Side-chain changes at an antibody interface with a DjlA N-terminal domain protein

The target, a co-chaperone DjlA N-terminal domain-containing protein from Cytophagales, is represented by this sequence, which may be a single domain: MNTRSENSILIKLYYLTASADGRISENEKIFFKAMCEHEEISEDEVESTLPLLMSREEDEVMNECIKDLKTRSKKFQIEAVAWMATIANSDGFMAQEEWQLIYRLYNKEFSLDLSELLLIQKKHMKYCLKFKSMHAA

The starting binder is an antibody Fv with these heavy and light variable domains: VH: EVQLVESGGGLVQPGGSLRLSCAASGFTIRNDIIHWVRQAPGKGLEWVASIMPRVGKTSYADSVKGRFTISADTSKNTAYLQMNSLRAEDTAVYYCARQYVDRYFSRKGLDYWGQGTLVTVSS VL: DIQMTQSPSSLSASVGDRVTITCRASQSIRHYFAWYQQKPGKAPKLLIYSADSLESGVPSRFSGSRSGTDFTLTISSLQPEDFATYYCQQYRSYPLTFGQGTKVEIK

Antibody residues carry the prefix H: or L:, and target residues have none. Numbering runs sequentially along each chain and follows no antibody convention. All structures and effects on binding described here are computed, and none has been measured.

The site is largely helical, with a loop running from Ala20 to Ile24. The light chain meets this loop through L:Arg30, L:His31 and L:Tyr32 of CDR-L1, while L:Asp52 forms a salt bridge with Arg23. CDR-H2 lies over Pro51, Leu52 and their neighbours. CDR-H3 reaches from Lys29, Phe32 and Lys33 across to Leu50 and Met54, pairing H:Asp102 with Lys29 and H:Arg103 with Glu43 and Glu47. Each trial alters the best design so far, called the template, and is judged against it.

Trial 1 makes the change H:Y104R in CDR-H3, and the variant is predicted to bind worse. In the template, H:Tyr104 rests against Lys29, Phe32 and Lys33, and its backbone hydrogen-bonds to Tyr14. The arginine cannot be placed reliably, so its contacts are unknown. A ring suits a surface of phenylalanine and lysine methylene groups, whereas a positive charge between two lysines is plausibly unwelcome.

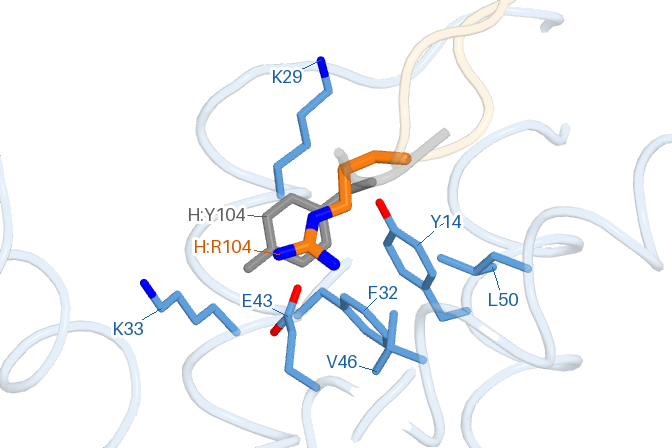
H:Y104R is shown with target residues including Tyr14, Lys29, Phe32 and Lys33, with the old side chain in gray, the new one in orange and the target in blue. Dashes in these pictures mark polar contacts in a single prediction; the text goes by what most predictions agree on, which may be fewer bonds.

With L:S50R in CDR-L2, the design in trial 2 is predicted to bind far worse. The small serine only grazes Gly22 and Arg23, and the model gives no dependable position for its replacement. A long cationic side chain may both crowd the loop and repel Arg23. The starting design remains the template.

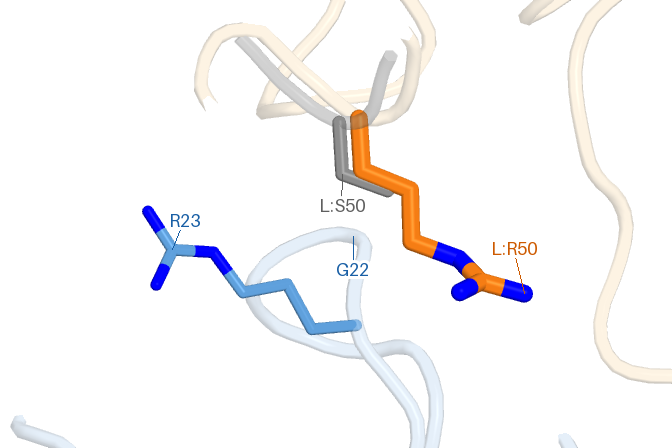
L:S50R is shown beside Gly22 and Arg23.

Trial 3 combines L:R30K + L:H31N, a pair that is predicted to bind better and is carried forward. L:Lys30 keeps the salt bridge to Glu58 and the hydrogen bond to the Ala20 backbone, gives up the bond to Ser19 and adds contact with Gly22. L:Asn31 reproduces the interactions of the histidine, including hydrogen bonds to the Asp21 backbone and to Arg23. Nearby, the backbone of L:Ser50 gains a hydrogen bond to Arg23. Slimmer side chains may let the light chain settle more closely on the loop, although neither change can be credited alone.

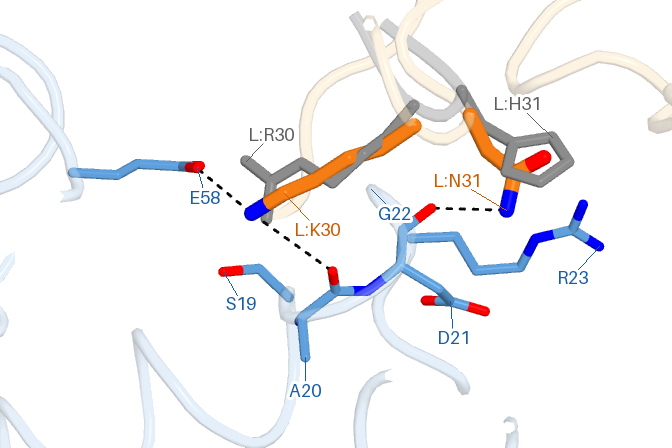
L:R30K + L:H31N is shown with Ser19 through Arg23 and with Glu58.

In trial 4, H:Y104S is predicted to bind worse and is set aside. Serine still touches Lys29, but the contacts with Phe32 and Lys33 and the backbone bond to Tyr14 disappear. The salt bridge from H:Arg54 to Glu47, the packing of H:Asp102 against Lys29 and the new L:Ser50 bond go too, suggesting that the large side chain helps seat the wider interface.

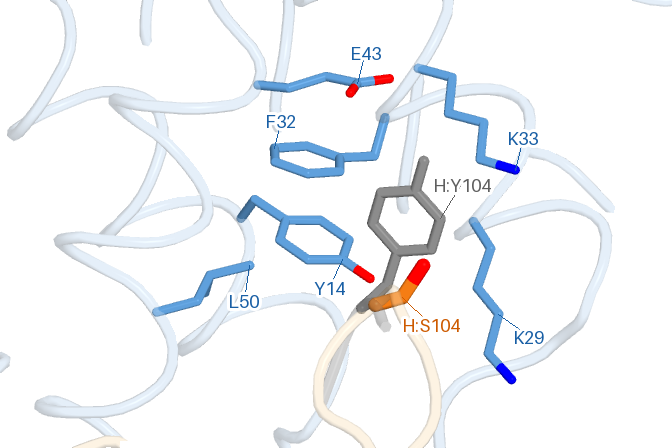
H:Y104S is shown near Tyr14, Lys29, Phe32 and Lys33.

Trial 5 introduces H:R54Q + L:N31Y, and the result, predicted to bind better, becomes the template. H:Gln54 stays against Pro51 but loses the salt bridge to Glu47. L:Tyr31 retains the main-chain hydrogen bond with Asp21 and lies along Asp21, Gly22 and Arg23, while the side-chain bonds of the asparagine and the L:Ser50 bond are lost. Broader packing on the loop may outweigh these polar losses, but the contributions of the two changes are not separated.

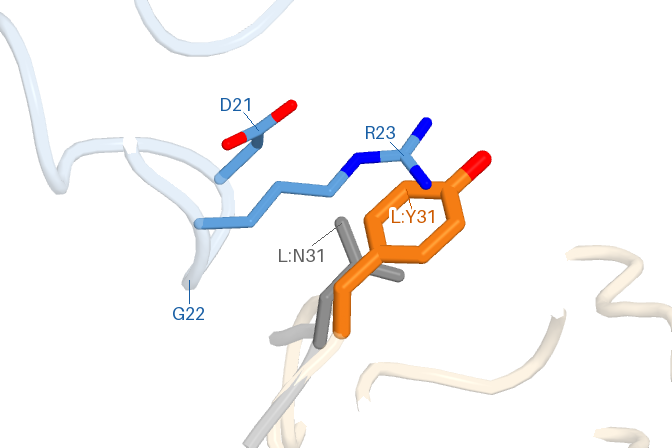
L:N31Y is shown with Asp21, Gly22 and Arg23.

L:Y31E, in trial 6, yields a design that is predicted to bind worse. Glutamate keeps the main-chain bond and forms a salt bridge with Arg23, and the L:Ser50 bond returns. However, the carboxylate sits close to Asp21, L:Lys30 loses its bond to Ala20, and H:Arg107 leaves Met54. Because this loop carries both charges, attraction to one residue probably comes at the price of repulsion from the other, a cost that neutral side chains avoid.

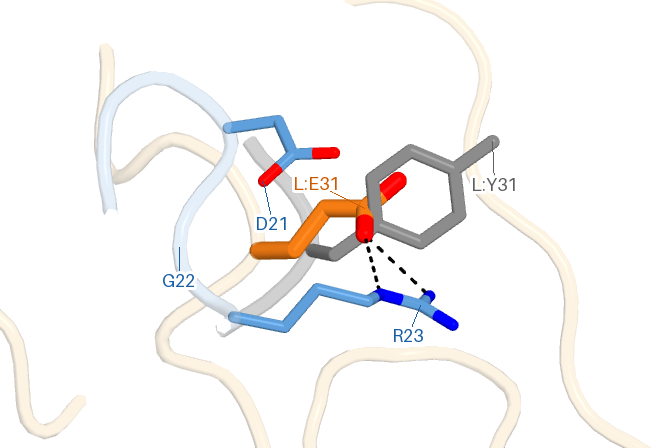
L:Y31E is shown alongside Asp21, Gly22 and Arg23.

Trial 7 removes a hydroxyl group through L:Y32F, and this variant is predicted to bind worse. Both rings lie against Gly22, so the contacts do not explain the difference. The template keeps its tyrosine.

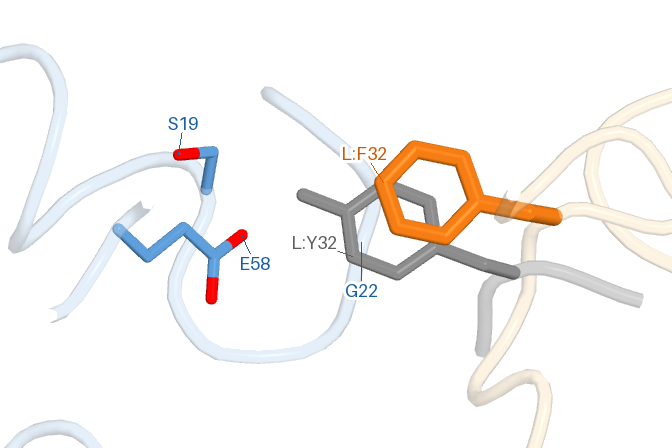
L:Y32F is shown with Ser19, Gly22 and Glu58.

The combination H:V55Y + H:S106E in trial 8 is predicted to bind worse. H:Tyr55 preserves the contacts of valine with Pro51 and Leu52 and adds a hydrogen bond to the Glu47 backbone. H:Glu106 replaces a hydrogen bond to Lys29 with a salt bridge, bonds to the Ile24 backbone and touches Arg23, Ile24 and Lys29. Against these gains, H:Lys108 comes near the like-charged Lys29 and H:Gln54 leaves Pro51. Repulsion or the cost of desolvating new polar groups may be responsible, and neither change is kept.

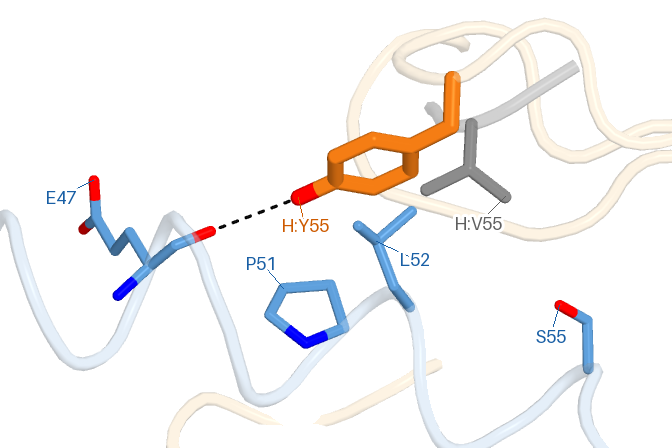
H:V55Y is shown with Glu47, Pro51, Leu52 and Ser55.

Trial 9 tests H:F105G in CDR-H3, which is predicted to bind far better and enters the template. The phenylalanine presses against Leu50 and Met54, whereas glycine only brushes these residues, Tyr15 and Ile24. Elsewhere, L:Ser50 gains contact with Arg23. These contacts hardly account for so large a gain. One inference is that the ring is too bulky for this spot; another is that glycine permits a backbone conformation that fits the site more comfortably.

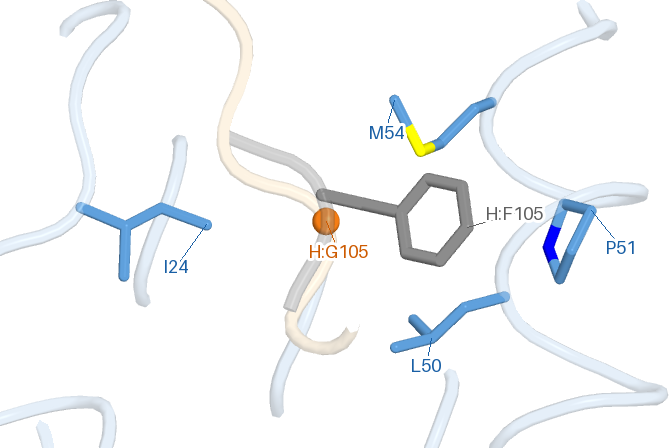
H:F105G is shown with Ile24, Leu50, Pro51 and Met54.

In trial 10, the design carrying H:Q54Y + H:Y104Q is predicted to bind worse. H:Tyr54 touches Pro51 just as the glutamine does. H:Gln104 holds the backbone bond to Tyr14 and the contacts with both lysines but no longer meets Phe32. Lost aromatic packing is a likely cause, though the accompanying change may contribute.

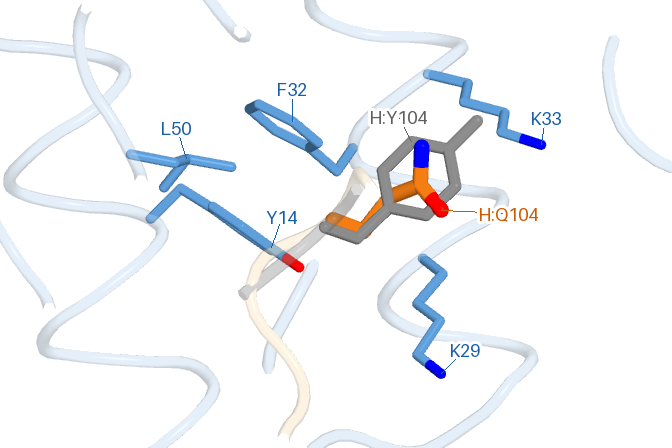
H:Y104Q is shown with Tyr14, Lys29, Phe32, Lys33 and Leu50.

Trial 11 makes the single change H:Y104I, which is predicted to bind worse. Isoleucine maintains the Tyr14 bond and the contacts with Lys29 and Phe32, exchanging Lys33 for Leu50. H:Met52 gains contact with Met54 and H:Arg103 with Glu47, while H:Arg107 loses Met54. Hydrophobic contact with Phe32 thus appears insufficient, perhaps because a branched side chain cannot cover this surface as a flat ring does.

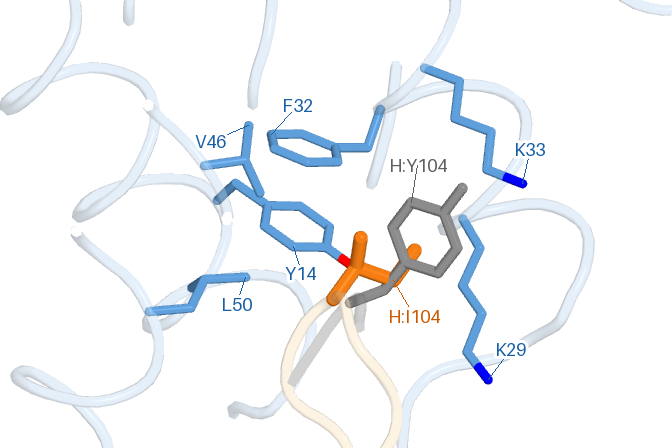
H:Y104I is shown among Tyr14, Lys29, Phe32, Lys33, Val46 and Leu50.

When trial 12 introduces H:V101D, the antibody is predicted to bind worse. Valine sits against Met54, which aspartate scarcely reaches. Hydrogen bonds appear from H:Gln54 to Glu47, H:Ser106 to Lys29 and H:Arg107 to the Pro51 backbone, but H:Gln54 and H:Val55 come away from Pro51, and H:Lys57 loses its bond to Ser55. A carboxylate is a poor partner for methionine, and the new bonds apparently do not repay the lost nonpolar packing.

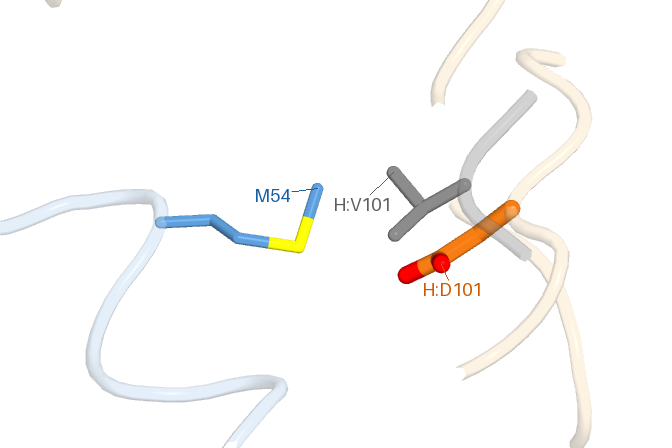
H:V101D is shown next to Met54.

Trial 13 pairs H:Y104F + L:Y91F and is predicted to bind about as well as the template, which stays in place. H:Phe104 makes the same contacts as tyrosine, and H:Met52 gains contact with Met54. Neither residue at L:91 engages the target consistently. Unless the two changes offset each other, it is the ring at H:104 that matters, and its hydroxyl is dispensable.

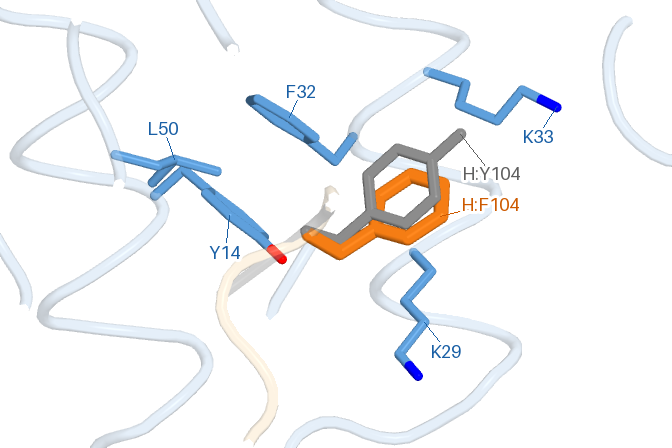
H:Y104F is shown with Tyr14, Lys29, Phe32, Lys33 and Leu50.

For trial 14, the changes are H:S106G + L:Y32G, and the variant is predicted to bind worse. H:Ser106 rests on Ile24 and L:Tyr32 on Gly22, and the glycines leave only traces of these contacts. L:Lys30 also loses its Glu58 salt bridge and Ala20 packing, and H:Lys57 its Ser55 bond, although H:Met52 gains Met54. One or both of the removed side chains probably support the surrounding interface.

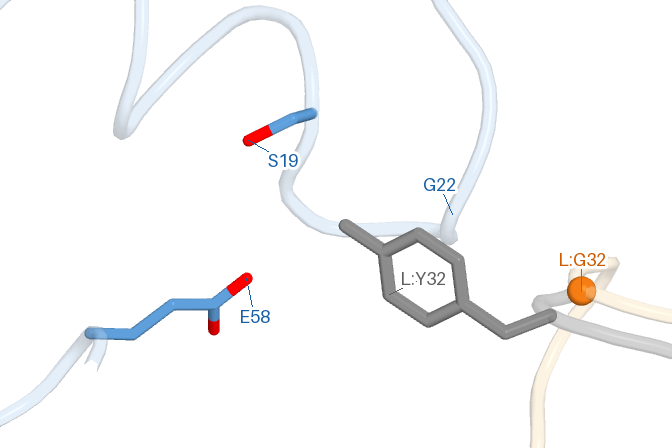
L:Y32G is shown with Ser19, Gly22 and Glu58.

The best design overall is the template from trial 9, which differs from the start by H:R54Q + H:F105G + L:R30K + L:H31Y. It is predicted to bind far better than the starting antibody, and its interface is modelled with confidence.

Its sequences are: VH: EVQLVESGGGLVQPGGSLRLSCAASGFTIRNDIIHWVRQAPGKGLEWVASIMPQVGKTSYADSVKGRFTISADTSKNTAYLQMNSLRAEDTAVYYCARQYVDRYGSRKGLDYWGQGTLVTVSS VL: DIQMTQSPSSLSASVGDRVTITCRASQSIKYYFAWYQQKPGKAPKLLIYSADSLESGVPSRFSGSRSGTDFTLTISSLQPEDFATYYCQQYRSYPLTFGQGTKVEIK

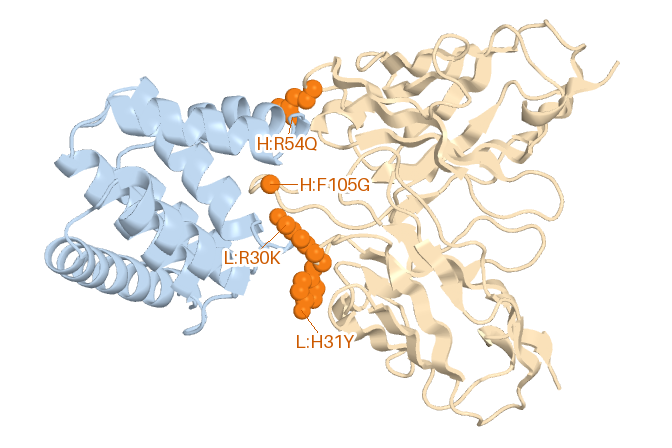
The whole final complex is shown with the target in pale blue, the binder in pale orange and the side chains that differ from the start as orange spheres.

On the helical part of this target, the predictions favor an aromatic ring at H:104 against Lys29, Phe32 and Lys33, glycine in place of phenylalanine at H:105, and a nonpolar residue such as valine at H:101 against Met54. The compact H:Val55 and H:Ser106 cover Pro51, Leu52 and Ile24, and H:54 can do without a positive charge. At the target loop, they favor tyrosines at L:31 and L:32, with the L:31 backbone bonded to Asp21, and a small serine at L:50. Salt bridges complete the modelled interface, linking H:Asp102 to Lys29, H:Arg103 to Glu43 and Glu47, L:Asp52 to Arg23, and L:Lys30 and L:Arg92 to Glu58, although none is tested in isolation.

The predictions disfavor nonaromatic residues at H:104, arginine at L:50, acidic residues at L:31 or H:101, and removal of the L:Tyr32 hydroxyl. Extra hydrogen bonds and salt bridges do not reliably improve computed binding here, and side chains that match the shape and charge of their surroundings appear to matter more.